# A nanobody against a Streptomycetaceae peptidoglycan binding-like domain-containing protein

Target: MTKQPPATVTTTRVAPPENPVPRGPANSCNYTSSRPTIRRGSSGAAVQQAQCYLNLSMTGVSMPEDGDFGPVTEAATRRFQRCAGITVDGLIGPQTWSYLIYWADSSTYLC

Starting nanobody, numbered sequentially along the chain: QVQLQESGGGLVQPGGSLRLSCAASGTGASVNSMGWYRQAPGKERELVASISGSGRLEYAESVEGRFTISRDNVKNTLYLQMNSLKPEDTAMYYCRDKRSKSWGQGTQVTVSS

This is the structural model for those sequences.
């Protein structure tokens, strides 16, 4: 199938994401390169990074990138995981980080 | 708040060319991923071409080889060079900034023999 439909709300079952470092002037998610497992209750630059990626990945998500992994961040994480077709646990571990990096750098939205 | 203004649309014959521009301005003007979309009457808005944050390019199958997206980071302007235009390319063309999710007002492209 050679179609690349531009549906910004279409969830595509994507092969394992490329793992590029999101850099460059057009990518504004530059809080940290660290990728620890984070969850409800976590704080700091890694949480800001994840919040930025979540905001970039989904049209219906817009939260402060305040570095506090609260209920809004957890809900956005679960929505991202559901849309991406990965484990929906609200934790941002290595798999979720990889998907976030891919979708934040995508020209379209996951959902 | 980012503001987007498209220009460069118009009436052109099949086989012709147009270059669209999308100027981004406003407080905290974005340099995030940007894309061109189009909407013909009665159809859903569809992605035409886009630039990712890392600079990767993407094109709809229907325009690949004919359209070229580019960006001037100094001018904060996105371009769409449209060559070999067909009647099927007739639509309102919009740019979108990925981070702000903002749309421009659109510029009409009409390809008519």
């Amino acid at each position: 199938m050679t179609k690349q439909p531009p549906a910004t709300v279409t969830t595509t079952r994507v092969a394992p994401p490329e793992n590029p470092v999101p850099r460059g002037p057009a990518n504004s998610c530059n809080y940290t390169s660290s990728r620890p497992t984070i969850r409800r209750g976590s704080s700091g630059a890694a949480v800001q990074q994840a919040q930025c990626y979540l905001n970039l990945s989904m049209t219906g998500v817009s939260m402060p990138e305040d570095g506090d992994f609260g209920p809004v961040t957890e809900a956005a994480t679960r929505r991202f995981q559901r849309c991406a077709g990965i484990t929906v646990d609200g934790l941002i571990g290595p798999q979720t980080w990889s998907y976030l990096i891919y979708w934040a750098d995508s020209s379209t939205y996951l959902c | 708040q980012v503001q987007l203004q498209e220009s460069g649309g118009g009436l052109v014959q099949p086989g012709g060319s147009l270059r669209l521009s999308c100027a981004a301005s406003g407080t905290g003007a974005s340099v995030n991923s940007m894309g061109w979309y189009r909407q013909a009457p009665g159809k859903e808005r569809e992605l035409v071409a886009s630039i990712s944050g890392s600079g990767r390019l993407e094109y709809a199958e229907s325009v690949e080889g004919r359209f070229t997206i580019s960006r001037d980071n100094v001018k904060n302007t996105l371009y769409l060079q449209m060559n070999s235009l067909k009647p099927e390319d007739t639509a309102m063309y919009y740019c979108r900034d990925k981070r702000s999710k903002s749309w421009g007002q659109g510029t009409q492209v009409t390809v008519s023999s």

All structures and effects described here are computed by a structural model and have not been verified by measurement.

## The binder's face toward target Ser106 and Ser107

Round 1 concerns S50R/K98Y, and the predicted consequence is that binding worsens greatly. In the starting design, binder Ser50 hydrogen-bonds to target Ser107, while binder Lys98 bonds to the backbone of target Trp103, Ala104, Ser106 and Thr108. The variant cannot be placed reliably on the target. Tyrosine probably cannot replace lysine's amine among these backbone groups, although Arg50 may also contribute.

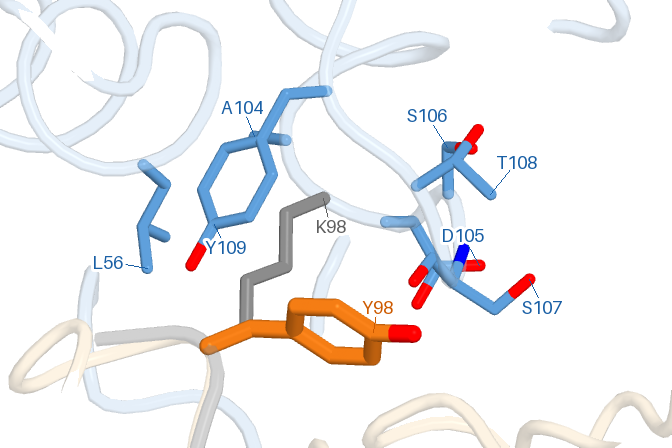
K98Y on the earlier pose, near target Ala104, Ser106 and Thr108, with the old side chain gray, the new one orange and target residues blue. Dashes in these pictures mark polar contacts in a single prediction; only those that persist from model to model count as bonds in the text.

In round 2, S33P/I51T makes predicted binding stronger. Binder Pro33 rests against target Ser106, which serine only grazed, while position 51 stays marginal to target Ser107. The binder resettles, gaining a backbone hydrogen bond from its Val31 to target Asn27 and losing the bond from its Lys98 to target Ala104. Proline may stiffen CDR1 usefully, but neither mutation is tested alone. Both enter the running best.

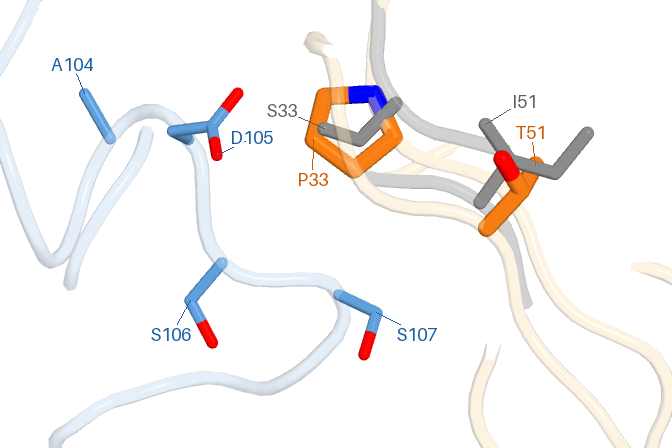
S33P/I51T beside target Asp105, Ser106 and Ser107.

With S50N/R56L in round 3, the binder is predicted to hold the target less firmly. Binder Asn50 still hydrogen-bonds to target Ser107, now through that residue's backbone. Binder Leu56, however, gives up arginine's salt bridge to target Asp105 and finds no lasting partner. The lost charge pair is a plausible cause, though the binder also moves and its CDR1 contacts rearrange.

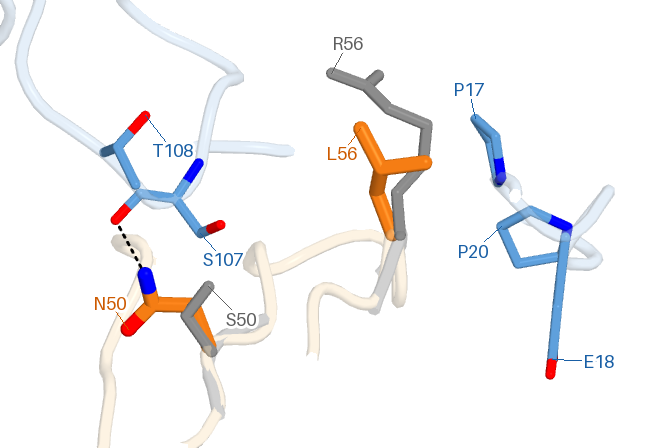
S50N/R56L, with the old binder overlaid on the new pose, near target Pro17, Glu18 and Ser107.

The predicted consequence of S50F, in round 4, is strengthened binding. Binder position 50 trades its hydrogen bond to target Ser107 for a ring lying across target Ser106 and Ser107. As the binder adjusts, its Pro33 moves from target Ser106 to Leu56, and its Arg56 adds a bond to the backbone of target Asp105. Covering this polar stretch appears to be worth more than one hydrogen bond to it. Phe50 is carried forward.

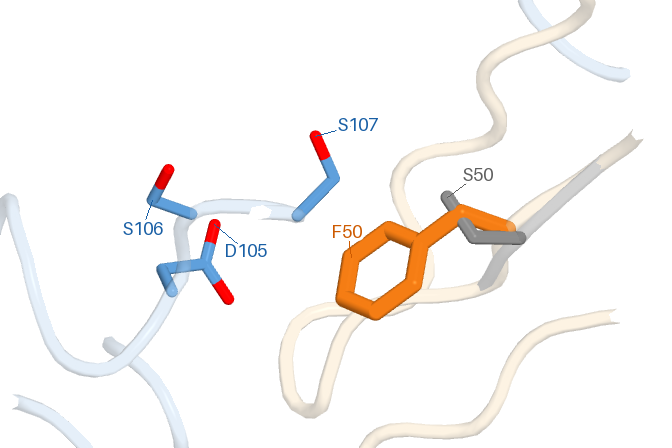
S50F beside target Asp105, Ser106 and Ser107.

## The surface from target Asn27 and Leu56 to Asp105

Under Y59T/R99L, in round 5, modelled binding is better. Binder Arg99 had a salt bridge to target Glu65, a hydrogen bond to the Ser28 backbone and contact with Cys52 and Leu56. Leucine instead nestles against target Asn55 and Leu56, a helical surface that may suit a compact nonpolar group. Binder Thr59 loses only tyrosine's faint contact with target Thr11. The pair joins the running best, with the contribution of each unresolved.

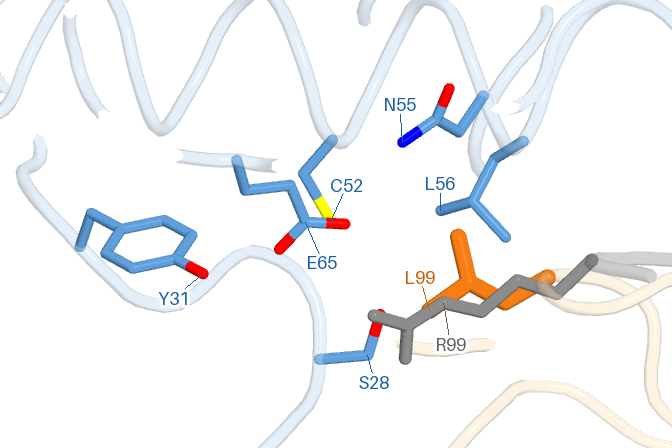
R99L among target Asn55, Leu56 and Glu65.

Were the binder to take on V31T/S52H, as in round 6, the expected result would be weaker binding. Binder Thr31 only brushes target Asn27, where valine sat closely. Binder His52 bonds to the backbone of target Asp105 rather than its side chain, and binder Ser54 loses its bonds to that aspartate. The larger histidine may disturb this cluster, though Thr31 could share the cost.

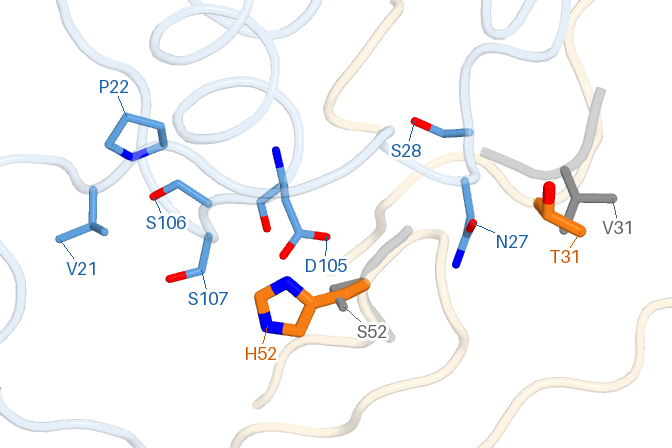
V31T/S52H near target Asn27, Ser28 and Asp105.

Round 7 concerns P33M/K98F, and predicted binding worsens sharply. In the running best, both binder residues touch target Leu56, and Lys98 bonds to the backbone of target Leu56, Trp103, Ser106 and Thr108. No dependable arrangement emerges for the variant. Phenylalanine's side chain cannot donate hydrogen bonds, which suggests the same problem as in round 1, but the loss of proline may also matter.

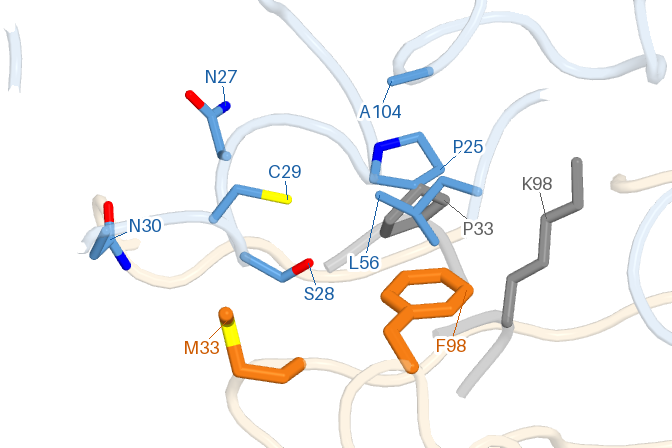
P33M/K98F near target Asn27, Ser28, Leu56 and Ala104.

In round 8, G53S makes computed binding weaker. Binder Gly53 lies at the fringe of target Arg23 and Asp105, and serine adds a hydrogen bond to target Ser28. The contacts do not explain the decline. The CDR2 turn may need a backbone shape that glycine adopts more easily.

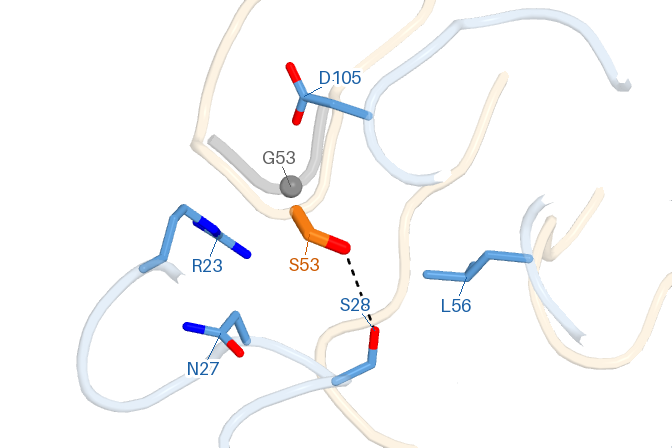
G53S among target Arg23, Ser28 and Asp105.

With S30R/R56K in round 9, the binder is predicted to hold the target about as firmly. Binder Arg30 turns a glancing contact with target Ser28 into a bond to its backbone and adds a salt bridge to target Glu65. Binder Lys56 hardly reaches target Asp105, losing arginine's salt bridge and hydrogen bond. A gain and a loss may cancel in the shifted complex, and the running best is unchanged.

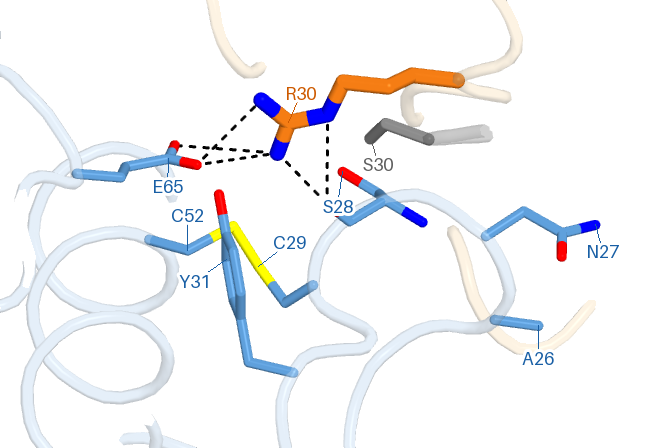
S30R near target Ser28 and Glu65.

## Target Asp105 to Tyr109 and the adjoining loops

The predicted consequence of F50S, in round 10, is greatly weakened binding. Binder Ser50 regains its hydrogen bond to target Ser107, but the ring's cover is gone. The binder repositions, its Pro33 leaving target Leu56 and its Glu58 losing a bond to target Ser107. This reversal supports round 4 and suggests that the ring also sets how neighbouring residues meet the target.

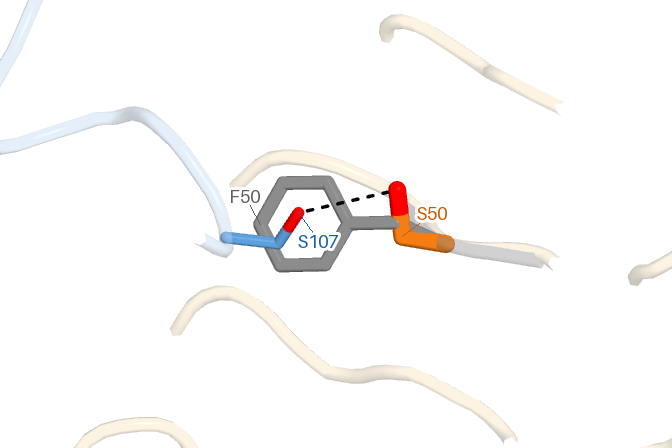
F50S beside target Ser107, with the old binder overlaid on the new pose.

Under F50G/S54R, in round 11, modelled binding is much worse. Binder Gly50 scarcely meets target Ser107. Binder Arg54 keeps the backbone bond to target Asp105 but loses serine's side-chain bond and forms no salt bridge. New contacts elsewhere, including binder Leu47 against target Thr108, do not compensate. Given round 10, removing the ring could account for much of the loss.

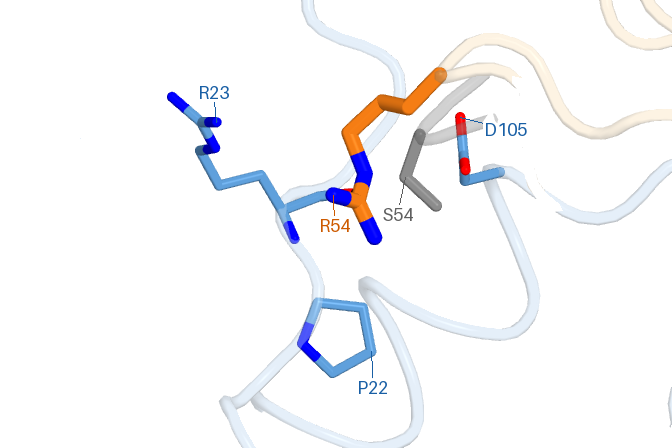
S54R near target Pro22, Arg23 and Asp105.

Were the binder to take on A29I/K98L, as in round 12, the expected result would be a large loss of binding. Binder Ala29 has no persistent partner, whereas binder Lys98 both bonds to the target backbone and lies against target Leu56 and Tyr109. The model cannot settle on a complex. Leucine offers hydrocarbon without the amine, so nonpolar contact alone seems insufficient here, although Ile29 is not tested separately.

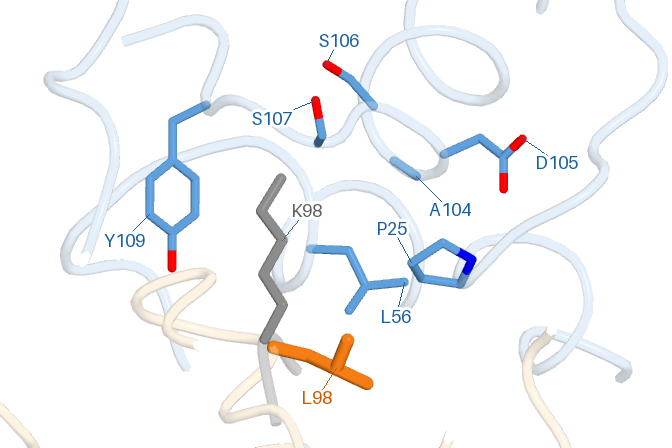
K98L near target Leu56, Ala104, Ser106 and Tyr109.

Round 13 concerns S52E, and predicted binding worsens markedly. Binder Ser52 hydrogen-bonds to target Asp105. Glutamate gains a salt bridge to target Arg23 but puts a negative charge next to the aspartate, and binder Ser54 and Arg56 both lose hydrogen bonds to it. Repulsion and extra bulk probably combine, and the histidine of round 6 is also consistent with a preference for a small residue.

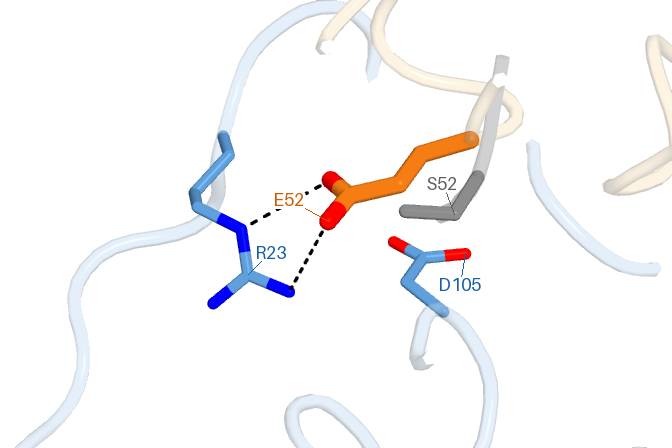
S52E with target Arg23 and Asp105.

In round 14, F50Y makes no appreciable difference to predicted binding. Binder Tyr50 keeps the ring against target Ser106 and Ser107 and adds hydrogen bonds to the backbone of target Asp105 and Ser106. These may only repay the cost of taking the hydroxyl out of water. The ring seems to be what counts, and the running best retains Phe50.

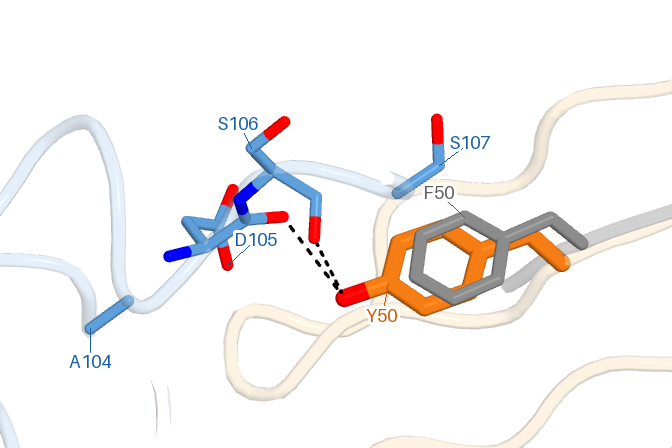
F50Y beside target Asp105, Ser106 and Ser107.

With E58S/K98W in round 15, the binder is predicted to hold the target far less firmly. The mutations remove binder Glu58, which bonds to target Ser107, and the Lys98 amine, and no credible binding geometry is found. Every replacement of Lys98 has ended this way with a different accompanying mutation, which strongly implicates the lysine without isolating it.

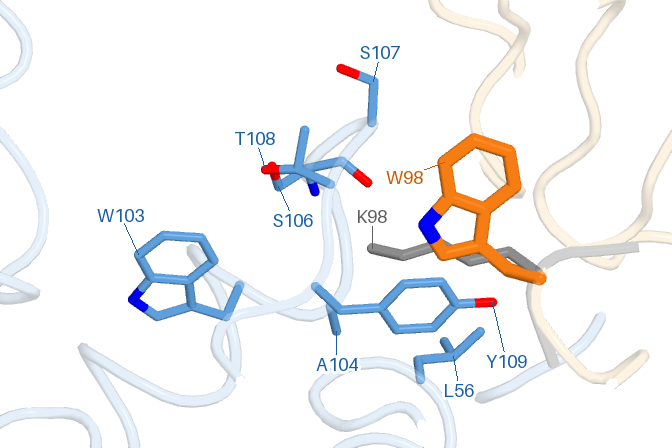
K98W on the earlier pose, near target Leu56, Trp103, Thr108 and Tyr109.

The predicted consequence of S54G/G55D, in round 16, is severely weakened binding. Binder Gly54 loses serine's hydrogen bonds to target Asp105, while binder Asp55, replacing a glycine without regular contacts, only skims target Arg23. Binder Ser52 and Arg56 also loosen around the aspartate. Either the missing hydroxyl or an altered CDR2 turn could be responsible.

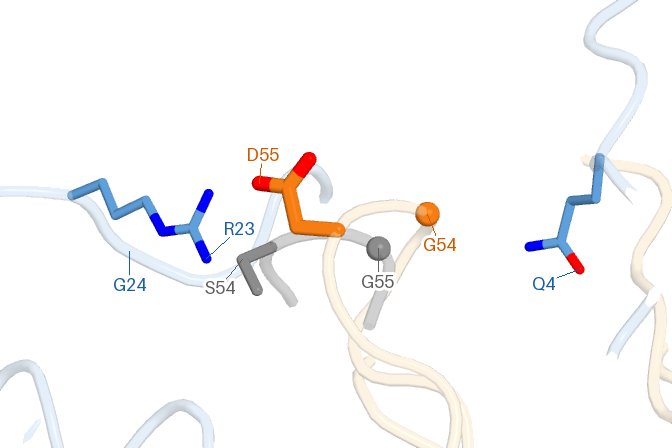
S54G/G55D near target Arg23 and Gly24, with the old binder overlaid on the new pose.

## Target Asn55 to Glu65 and the Asp105 pocket

Under A29F/K101F, in round 17, modelled binding is much worse. Binder position 29 stays out of steady reach of the target. Binder Lys101 had bonded to the backbone of target Asn55, Met58 and Val61 and touched Thr59 and Tyr109, but phenylalanine keeps only the Thr59 contact. Binder Arg96 also leaves target Tyr109. Losing another amine suited to backbone carbonyls is the likelier cause.

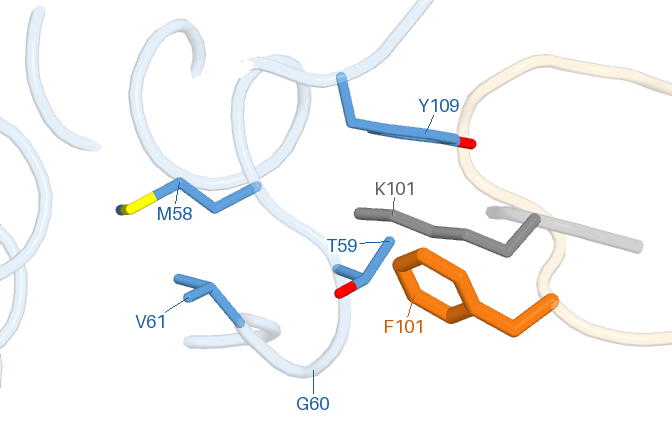
K101F near target Met58, Thr59, Val61 and Tyr109.

Were the binder to take on S54K, as in round 18, the expected result would be a decline in binding. Despite its complementary charge, binder Lys54 makes only fleeting contact with target Asp105 and Ala26, and serine's hydrogen bonds disappear. As with arginine in round 11, a long positive side chain seems poorly placed to do the work of a short hydroxyl.

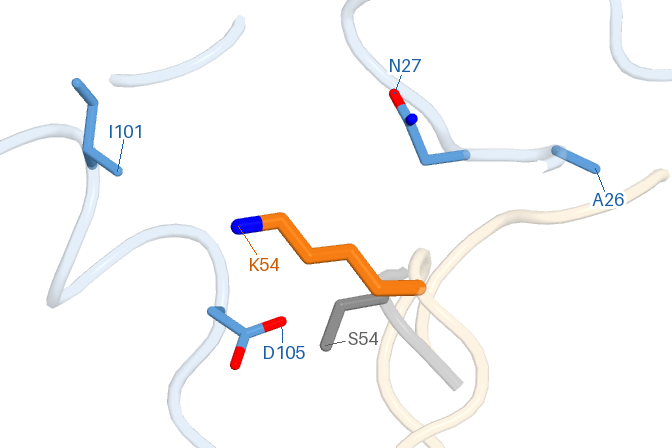
S54K near target Ala26 and Asp105.

Round 19 concerns L99Q, and predicted binding worsens. Binder Gln99 stays against target Leu56 and hydrogen-bonds to target Glu65, but loses leucine's close fit with target Asn55. Like the original arginine, it reaches Glu65 yet does less well than the leucine design, suggesting that contact with the helix matters more.

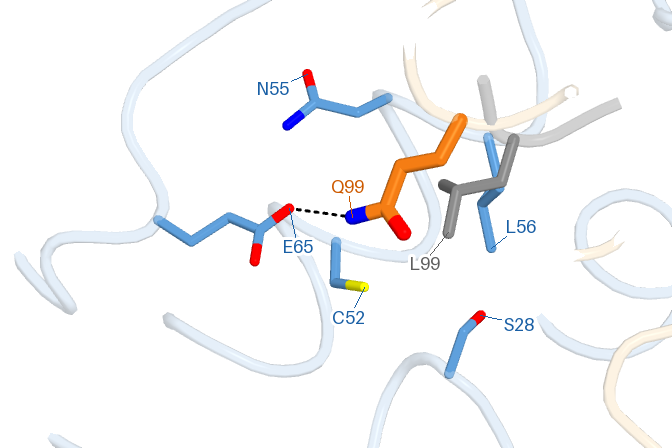
L99Q among target Asn55, Leu56 and Glu65.

## What the target asks of a binder

The best design overall is that of round 5. It carries S33P/S50F/I51T/Y59T/R99L and is predicted to bind far better than the starting nanobody, with a confidently modelled interface.

Final sequence: QVQLQESGGGLVQPGGSLRLSCAASGTGASVNPMGWYRQAPGKERELVAFTSGSGRLETAESVEGRFTISRDNVKNTLYLQMNSLKPEDTAMYYCRDKLSKSWGQGTQVTVSS

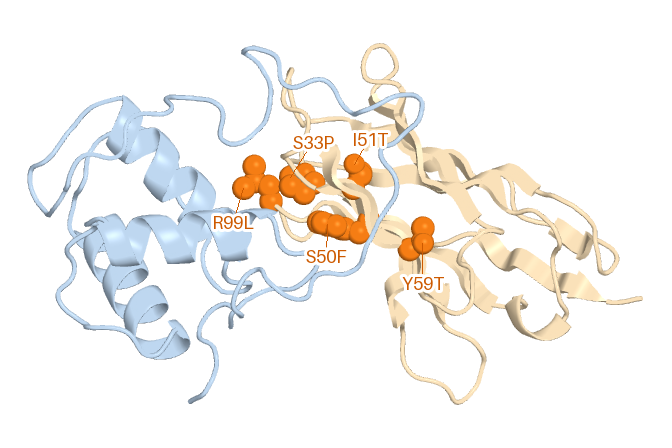
The final complex, with the target pale blue, the binder pale orange and side chains that differ from the start as orange spheres.

The predictions favor lysines at binder positions 98 and 101, where their amines reach target backbone groups and their chains lie along target Tyr109. Around target Asp105, they favor small hydroxyl residues at binder positions 52 and 54, glycine at 53 and probably arginine at 56. Binder position 50 does best with phenylalanine or tyrosine over target Ser106 and Ser107, and position 99 with leucine against target Asn55 and Leu56. Binder Pro33 and Glu58 support these contacts, though neither is tested alone.

The predictions disfavor nonpolar or aromatic replacements for either lysine, a small residue at binder position 50, and bulk or negative charge at position 52. They also disfavor added hydrogen bonds or salt bridges that come at the expense of close packing or of the bonds around target Asp105.